Interviewer: The target is a DUF2442 domain-containing protein from Gammaproteobacteria: MKLQAFEHKKQYVFVLEFEDHSRVEADLSSLLADYVEPSAIKTAQIDPDWGCLMFKDGMVDIEPKTLYKFAMKNQ

The starting nanobody, numbered sequentially along its chain, is: QVQLQESGGGLVQAGGSLRLSCAASGSTGPLKSVGWYRQAPGKLRELVAAITYGGRTDYADSVKGRFTISRDNAKNTVYLQMNSLKAEDTAVYYCNAVFLIGLVRLRYWGQGTQVTVSS

The two are predicted to dock like this:
């Protein structure tokens, strides 16, 4: 279940689109705040090989199935 | 804060051996996967060898049969045994380790250790 696209809204809130075309808006602060400082949120990108949401040039990432499950529970 | 400490680099004659170590400190969990990468002057960093938590290994074609990656999970340490060294193995070798903390993967790079193979 790869992440296909995202839109950063504010703080740690993202709209996430997965390869099954599901879209969900989720607050990712409980996942990210300890590892991604506010100034690094803009480094968000999708790893082209693995389809994971990553930050800080790949130093922090979330496995796509984990991100999907988390986002569905925290929308 | 997790820190990676590489050691074991140095100068060695062609045909010789070195053993690199990558020790993790500050970790609250086991290493999930570890890779050794190398970068020679003027070249891109390339994967040399990788090992998963379960022990599956993968090697670059240029080092197969000469290099062996292994791990000691109790010590959070990964080793690269380098045998039959060649001049083309000269590079800075970097450890790259992935940890899972909660639901997030954290990737760390070591500062690198120089390996120089003289003819």
């Amino acid at each position: 279940m790869k992440l296909q696209a995202f839109e950063h809204k504010k703080q740690y809130v993202f709209v996430l689109e997965f390869e099954d075309h599901s879209r969900v808006e989720a607050d990712l602060s409980s996942l990210l705040a300890d590892y991604v400082e506010p100034s690094a949120i803009k480094t968000a990108q999708i790893d082209p090989d693995w389809g994971c949401l990553m930050f800080k040039d790949g130093m922090v990432d979330i496995e796509p199935k984990t991100l999907y499950k988390f986002a569905m529970k925290n929308q | 804060q997790v820190q990676l400490q590489e050691s074991g680099g140095g100068l060695v004659q062609a045909g010789g051996s070195l053993r690199l170590s990558c020790a993790a400190s500050g970790s609250t969990g086991p290493l999930k996967s570890v890779g050794w990468y190398r970068q020679a002057p003027g070249k891109l960093r390339e994967l040399v060898a990788a090992i998963t938590y379960g022990g599956r290994t993968d090697y670059a074609d240029s080092v197969k049969g000469r290099f062996t990656i292994s791990r000691d999970n109790a010590k959070n340490t990964v080793y690269l045994q380098m045998n039959s060294l060649k001049a083309e193995d000269t590079a800075v070798y970097y450890c790259n380790a992935v940890f899972l903390i909660g639901l997030v993967r954290l990737r760390y790079w070591g500062q690198g250790t120089q390996v120089t193979v003289s003819s």

Designer: Every structure and outcome here is a computed prediction, with no lab measurement behind it.

Interviewer: Does I101P/L103G/R105H, in the binder's CDR3 loop, leave binding unchanged?

Designer: No, predicted binding goes up, making this the running best. P101 rests against target Y35, which isoleucine only grazed. G103 gives up leucine's packing on target L31 and T66 but gains a backbone hydrogen bond to target E63, perhaps because glycine bends more freely. H105 keeps the backbone bond to target D61 and trades arginine's salt bridge for a side-chain hydrogen bond. No single swap can take the credit.

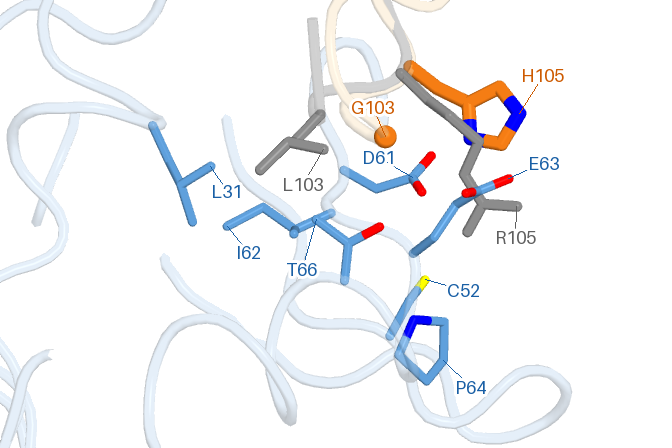
R105H and L103G near target L31, D61, E63 and T66, with old side chains gray, new ones orange and target residues blue. Each close-up shows one of several predicted models, with close polar atoms joined by dashes; the text counts only contacts that most of the models share.

Interviewer: Up, down, or flat: binding after G102D/G103L/R107S?

Designer: Far down in the prediction, with no reliable placement on the target. Serine is probably too short to replace R107, which lies against target M59 and forms a salt bridge with target D61. Replacing both glycines may also restrict the loop's turn.

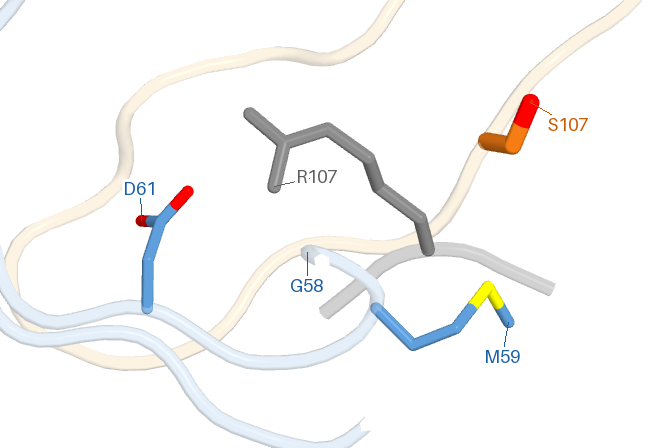
R107S beside target G58, M59 and D61.

Interviewer: Describe how G102T/V104K/H105N binds compared with the running best.

Designer: Much more weakly, by prediction, and its position is uncertain. V104 sits against target Y35 and I62, a greasy spot likely to disfavor lysine's charge. Asparagine can hydrogen bond, but lacks the ring that H105 lays against target D61 and E63.

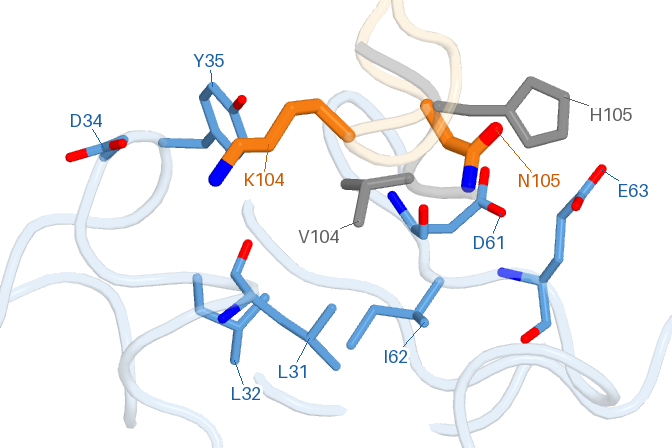
V104K and H105N overlaid on the earlier pose, near target Y35, D61, I62 and E63.

Interviewer: Is P101M/G102D/L106D predicted to strengthen or weaken binding?

Designer: To weaken it greatly, leaving no trustworthy model of the complex. L106 nestles against target Y35 and V60, where burying an aspartate should be costly. The variant also removes the rigid proline that meets target Y35.

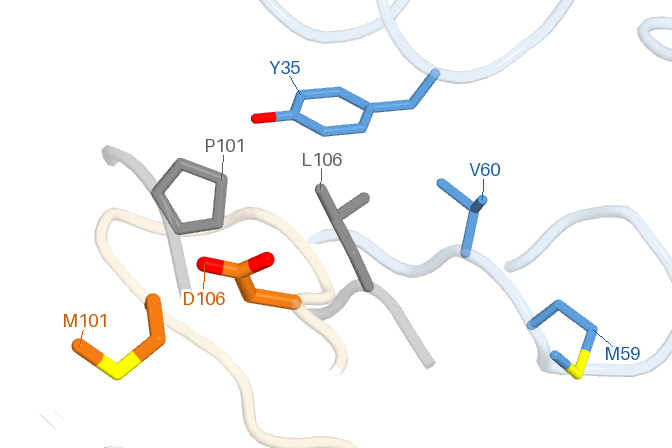
L106D and P101M near target Y35, M59 and V60.

Interviewer: Is K32D/R107Y a better binder than the running best?

Designer: No, it is predicted to be poorer. Binder position 32, in CDR1, makes no lasting contact with either side chain. Y107 keeps the backbone bond and packing with target M59, but loses the bond to target G58 and replaces the salt bridge to target D61 with a hydrogen bond. Binder V104 also leaves target Y35. Either swap could be responsible.

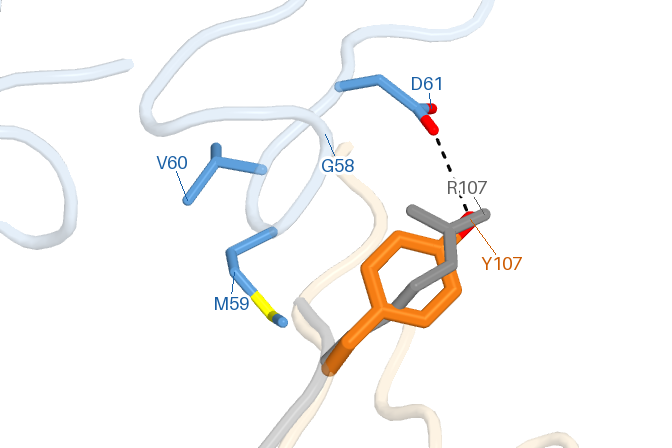
R107Y beside target G58, M59, V60 and D61.

Interviewer: Before I put G29D/L100F on the order sheet, does it hurt binding?

Designer: No, it is predicted to help, and it becomes the running best. D29, in CDR1, brushes target Y35, where glycine had no stable contact. F100 leans on target E63 as leucine did, with a broader face. Binder V104 loses its contact with target I62, and binder H105 its contact with target E63, so the contacts don't readily explain the gain.

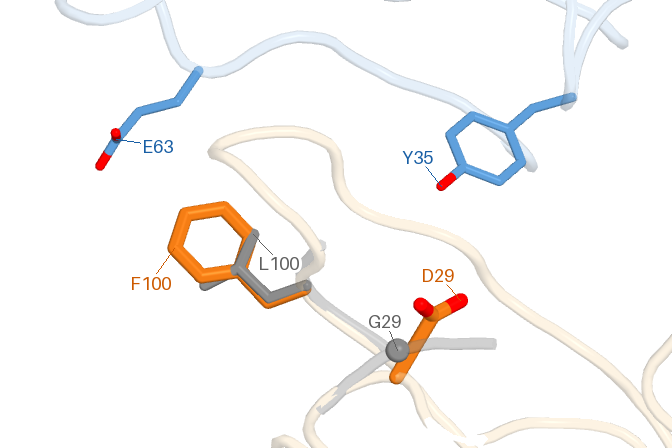
L100F and G29D with target Y35 and E63.

Interviewer: Does T28L/F99L/R107Y leave binding unchanged?

Designer: No, predicted binding rises, and these swaps carry forward into the running best. Binder positions 28 and 99 make no persistent target contact before or after. Y107 again gives up arginine's salt bridge, but now lies against both target M59 and D61 while hydrogen bonding to D61. Since R107Y also appears in a poorer variant, its value may depend on the accompanying residues.

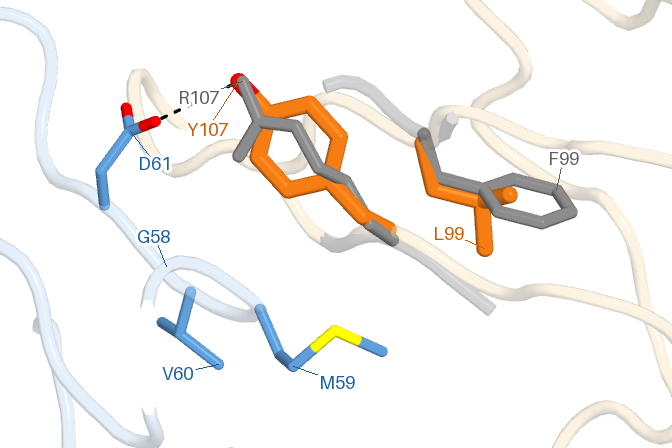
R107Y and F99L, with target G58, M59, V60 and D61.

Interviewer: Up, down, or flat after F100I/G103I/L106M?

Designer: Sharply down, as modelled, with no dependable pose. Branched isoleucine may prevent the shape that lets G103 bond to the backbone of target E63. The other swaps stay hydrophobic, but alter the side chains that meet target E63, Y35 and V60.

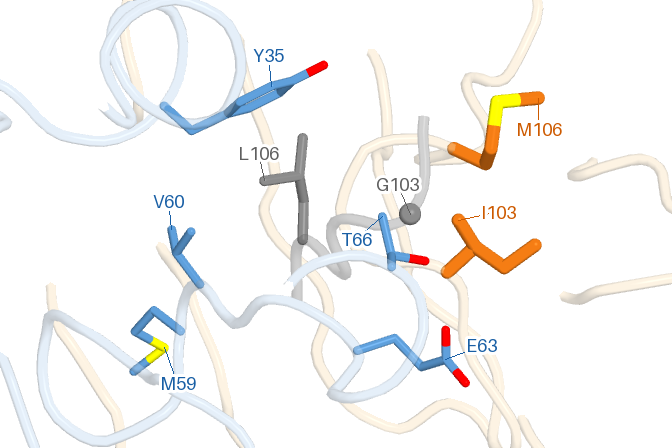
G103I and L106M near target Y35, V60, E63 and T66.

Interviewer: How does F100M/G103R/Y107L bind compared with the running best?

Designer: It is expected to bind far more weakly, and cannot be placed with confidence. Leucine has no hydroxyl to replace Y107's side-chain bond to target D61. Arginine might seem a match for acidic target E63, but G103 reaches that residue through the backbone, so charge need not help.

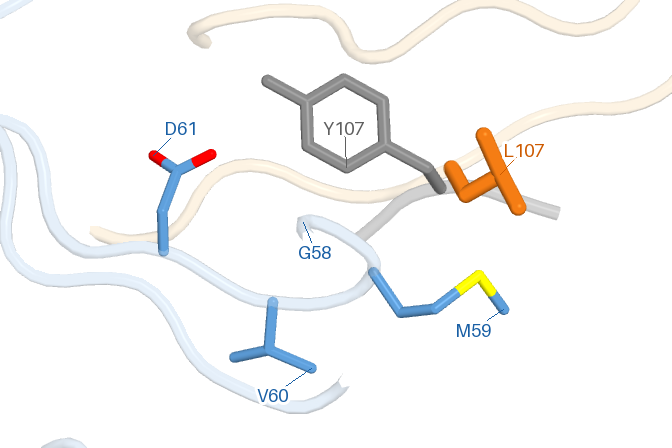
Y107L beside target G58, M59, V60 and D61.

Interviewer: Is G102L/Y107S predicted to strengthen or weaken binding?

Designer: To weaken it substantially, and the binder shifts. G102 only skimmed target L31 and T66, whereas L102 presses on target S30 and F70. S107 bonds to the backbone of target D61 instead of M59. Binder V2 and L99 reach target Y35, but binder V104 leaves it, and binder F100 and G103 lose target E63. The new contacts apparently cannot make up for the original alignment.

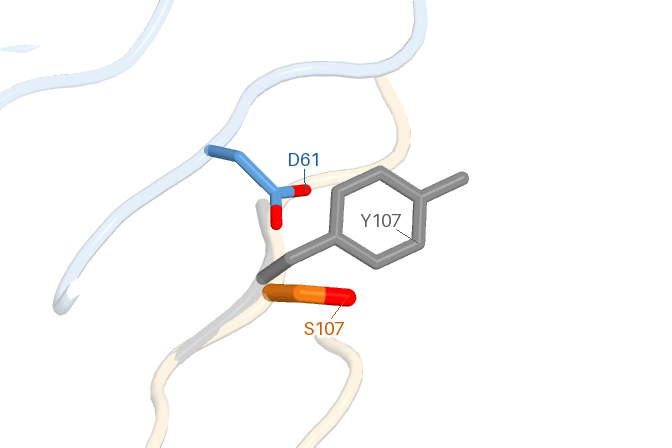
Y107S beside target D61, with the old binder overlaid on the new pose.

Interviewer: Is P101F/V104A a better binder than the running best?

Designer: No, it is predicted to be much poorer, with no clear docking position. Alanine probably leaves a gap where V104 touches target L31 and Y35. Phenylalanine could in principle stack on target Y35, but is bulkier than P101 and lacks its backbone restraint.

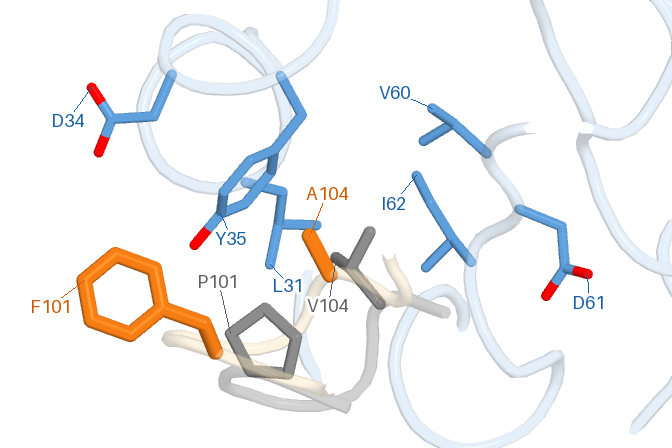
V104A and P101F overlaid on the earlier pose, near target L31, Y35 and V60.

Interviewer: Before I order F100W/L106G/Y107W, does it hurt binding?

Designer: Yes, predicted binding suffers badly, and the pose is unresolved. Glycine removes the side chain that covers target Y35 and V60. The tryptophans preserve aromatic character, but may be too large for the places beside target E63 and M59.

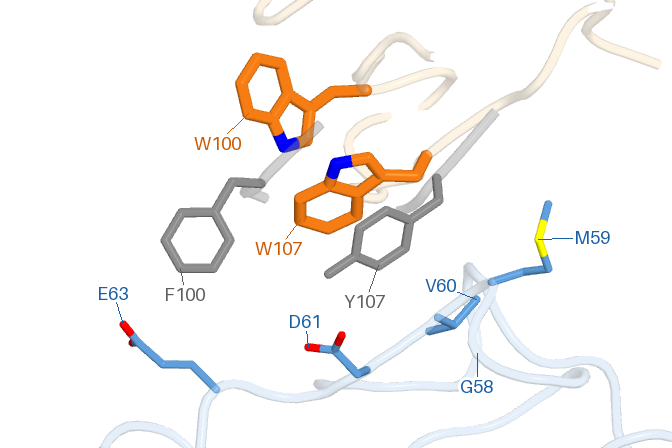
Y107W and F100W overlaid on the earlier pose, near target M59, D61 and E63.

Interviewer: Does G103S/L106P/Y107E leave binding unchanged?

Designer: No, computed binding drops steeply, with no credible pose. Binder positions 105 and 107 pair backbone to backbone with the target's strand at D61 and M59, and a proline between them could distort that pairing. Glutamate also brings a negative charge close to target D61.

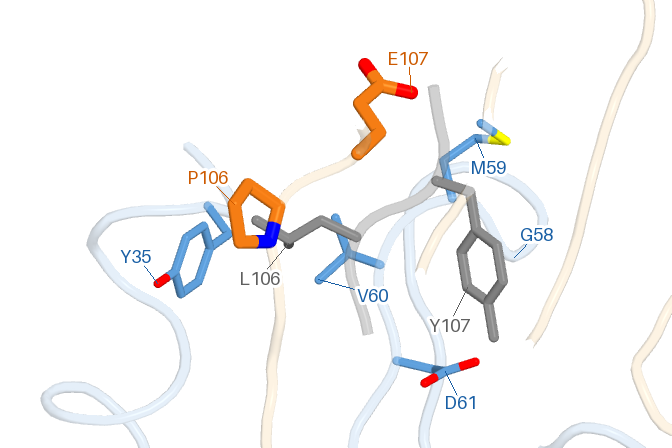
Y107E and L106P near target Y35, M59, V60 and D61.

Interviewer: Up, down, or flat after F100G/L106Y/Y107N?

Designer: Well down in the prediction, without a settled placement. The rings that rest on target E63 and M59 both disappear, and tyrosine may crowd the space L106 fills beside target Y35 and V60.

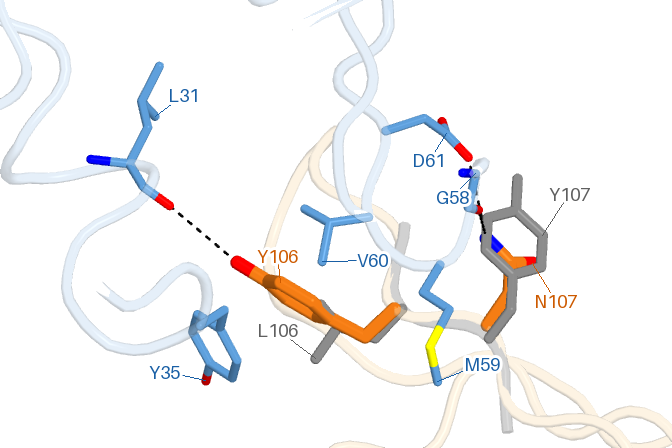
Y107N and L106Y near target L31, Y35, M59, V60 and D61.

Interviewer: Describe how G102M/V104K/L106M binds compared with the running best.

Designer: Far more weakly, as predicted, and the arrangement is in doubt. Lysine again puts a charge at V104's nonpolar site, here against target L31 and Y35. The methionines add bulk to the turn and replace leucine's branched shape at target V60, so the cause cannot be narrowed down.

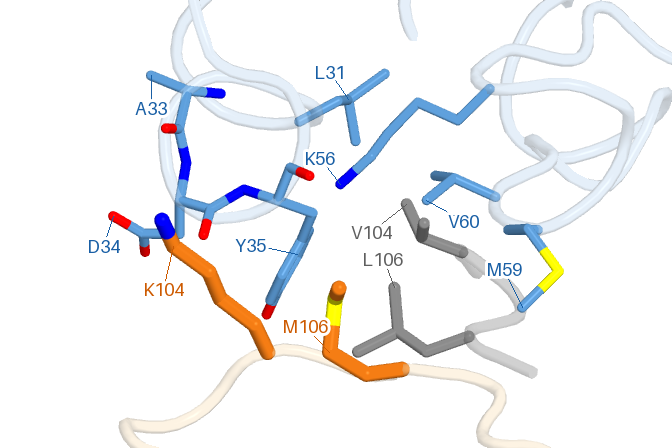
V104K and L106M overlaid on the earlier pose, near target L31, Y35 and V60.

Interviewer: Is G103N/L106K/Y107T predicted to strengthen or weaken binding?

Designer: To weaken it severely, with no convincing pose. Lysine likely suits the patch at target Y35 and V60 poorly, and threonine probably cannot span target M59 and D61 as Y107 does. Asparagine can adopt some of glycine's backbone shapes, but cannot be judged separately here.

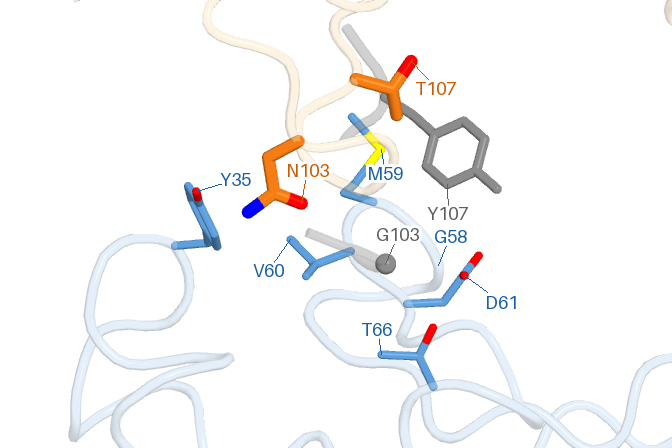
Y107T and G103N near target Y35, M59, D61 and T66.

Interviewer: Is P30N/F100L a better binder than the running best?

Designer: No, they are predicted to be on par, so the running best stays. Binder position 30, in CDR1, has no consistent target contact either way. L100 takes over the packing against target E63, and binder H105 regains its contact there. This suggests that position 100 need not be aromatic.

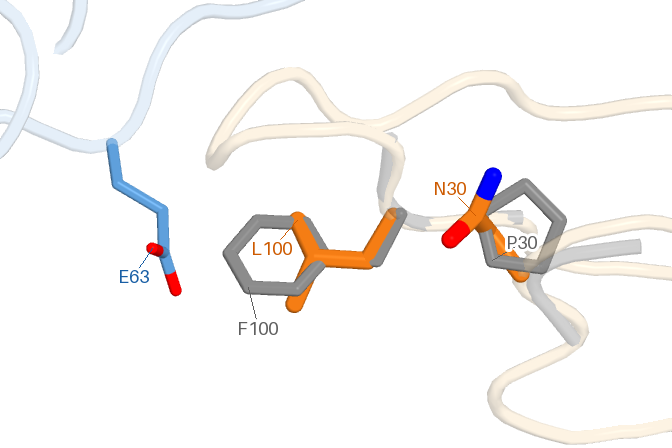
F100L and P30N, with target E63.

Interviewer: Before I order F100L/P101G, does it hurt binding?

Designer: Yes, predicted binding suffers. G101 only glances off target L31 and Y35, where proline sat firmly against Y35. L100 now loses target E63, binder G103 loses its backbone bond, and framework residue W109 leaves target M59. Since F100L is tolerated alongside P30N, the likelier cause is a loop loosened by losing proline.

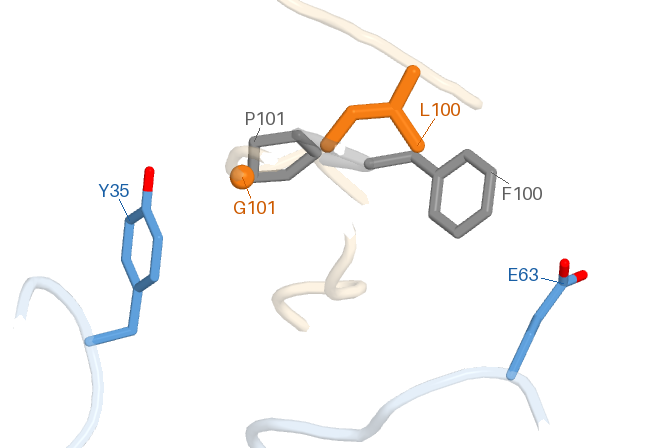
P101G and F100L with target Y35 and E63.

Interviewer: Does R56I/P101I/G102P leave binding unchanged?

Designer: No, predicted binding falls a long way. Binder position 56, in CDR2, has no regular target contact before or after. I101 still meets target Y35, but P102 loses glycine's light touch on target L31 and T66. Binder H105 gains a hydrogen bond to target E63, while binder F100 and W109 lose target E63 and M59. Moving the proline may reshape the turn, though these modest contact changes don't fully explain the drop.

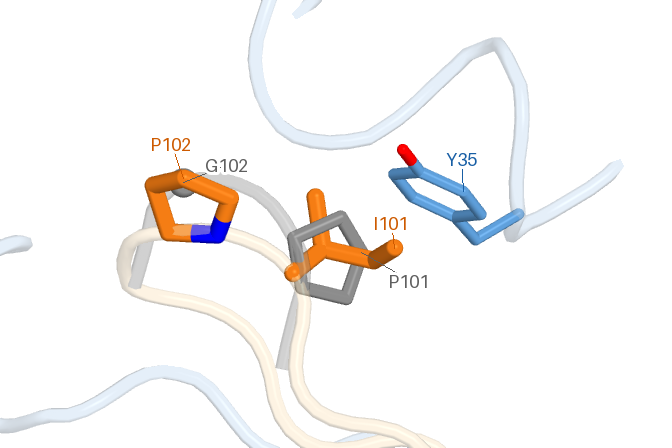
P101I and G102P near target Y35.

Interviewer: Which design comes out best overall?

Designer: The one carrying T28L/G29D/F99L/L100F/I101P/L103G/R105H/R107Y. It has a confidently modelled interface and is predicted to bind far better than the start.

Its sequence is: QVQLQESGGGLVQAGGSLRLSCAASGSLDPLKSVGWYRQAPGKLRELVAAITYGGRTDYADSVKGRFTISRDNAKNTVYLQMNSLKAEDTAVYYCNAVLFPGGVHLYYWGQGTQVTVSS

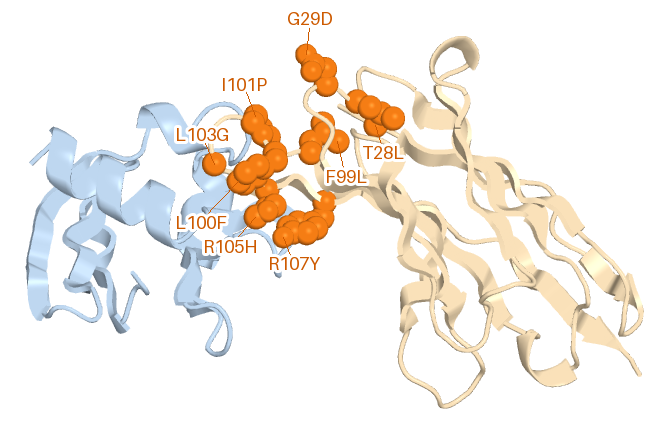
The final complex, with the target pale blue, the binder pale orange and side chains that differ from the start as orange spheres.

Interviewer: What does this target want from a binder?

Designer: The predictions favor a CDR3 that pairs with the target's strand and the loop residue just beyond it: binder G103, H105 and Y107 make backbone bonds to target E63, D61 and M59, respectively. Histidine at 105 and tyrosine at 107 also offer rings and side-chain hydrogen bonds to target D61, though arginine is workable at both. Binder W109 adds packing on target M59.

Beside that strand, they favor compact nonpolar side chains around target Y35: binder P101, V104, which also meets L31 on a target helix, and L106, which also meets target V60. Binder position 100 accepts phenylalanine or leucine against target E63, and the turn fares best with glycine at 102 and 103.

The predictions argue against charges at binder positions 104 and 106, small or acidic residues at 107, and replacing P101, L106 or either glycine. These swaps all come in combinations, so each individual preference remains an inference.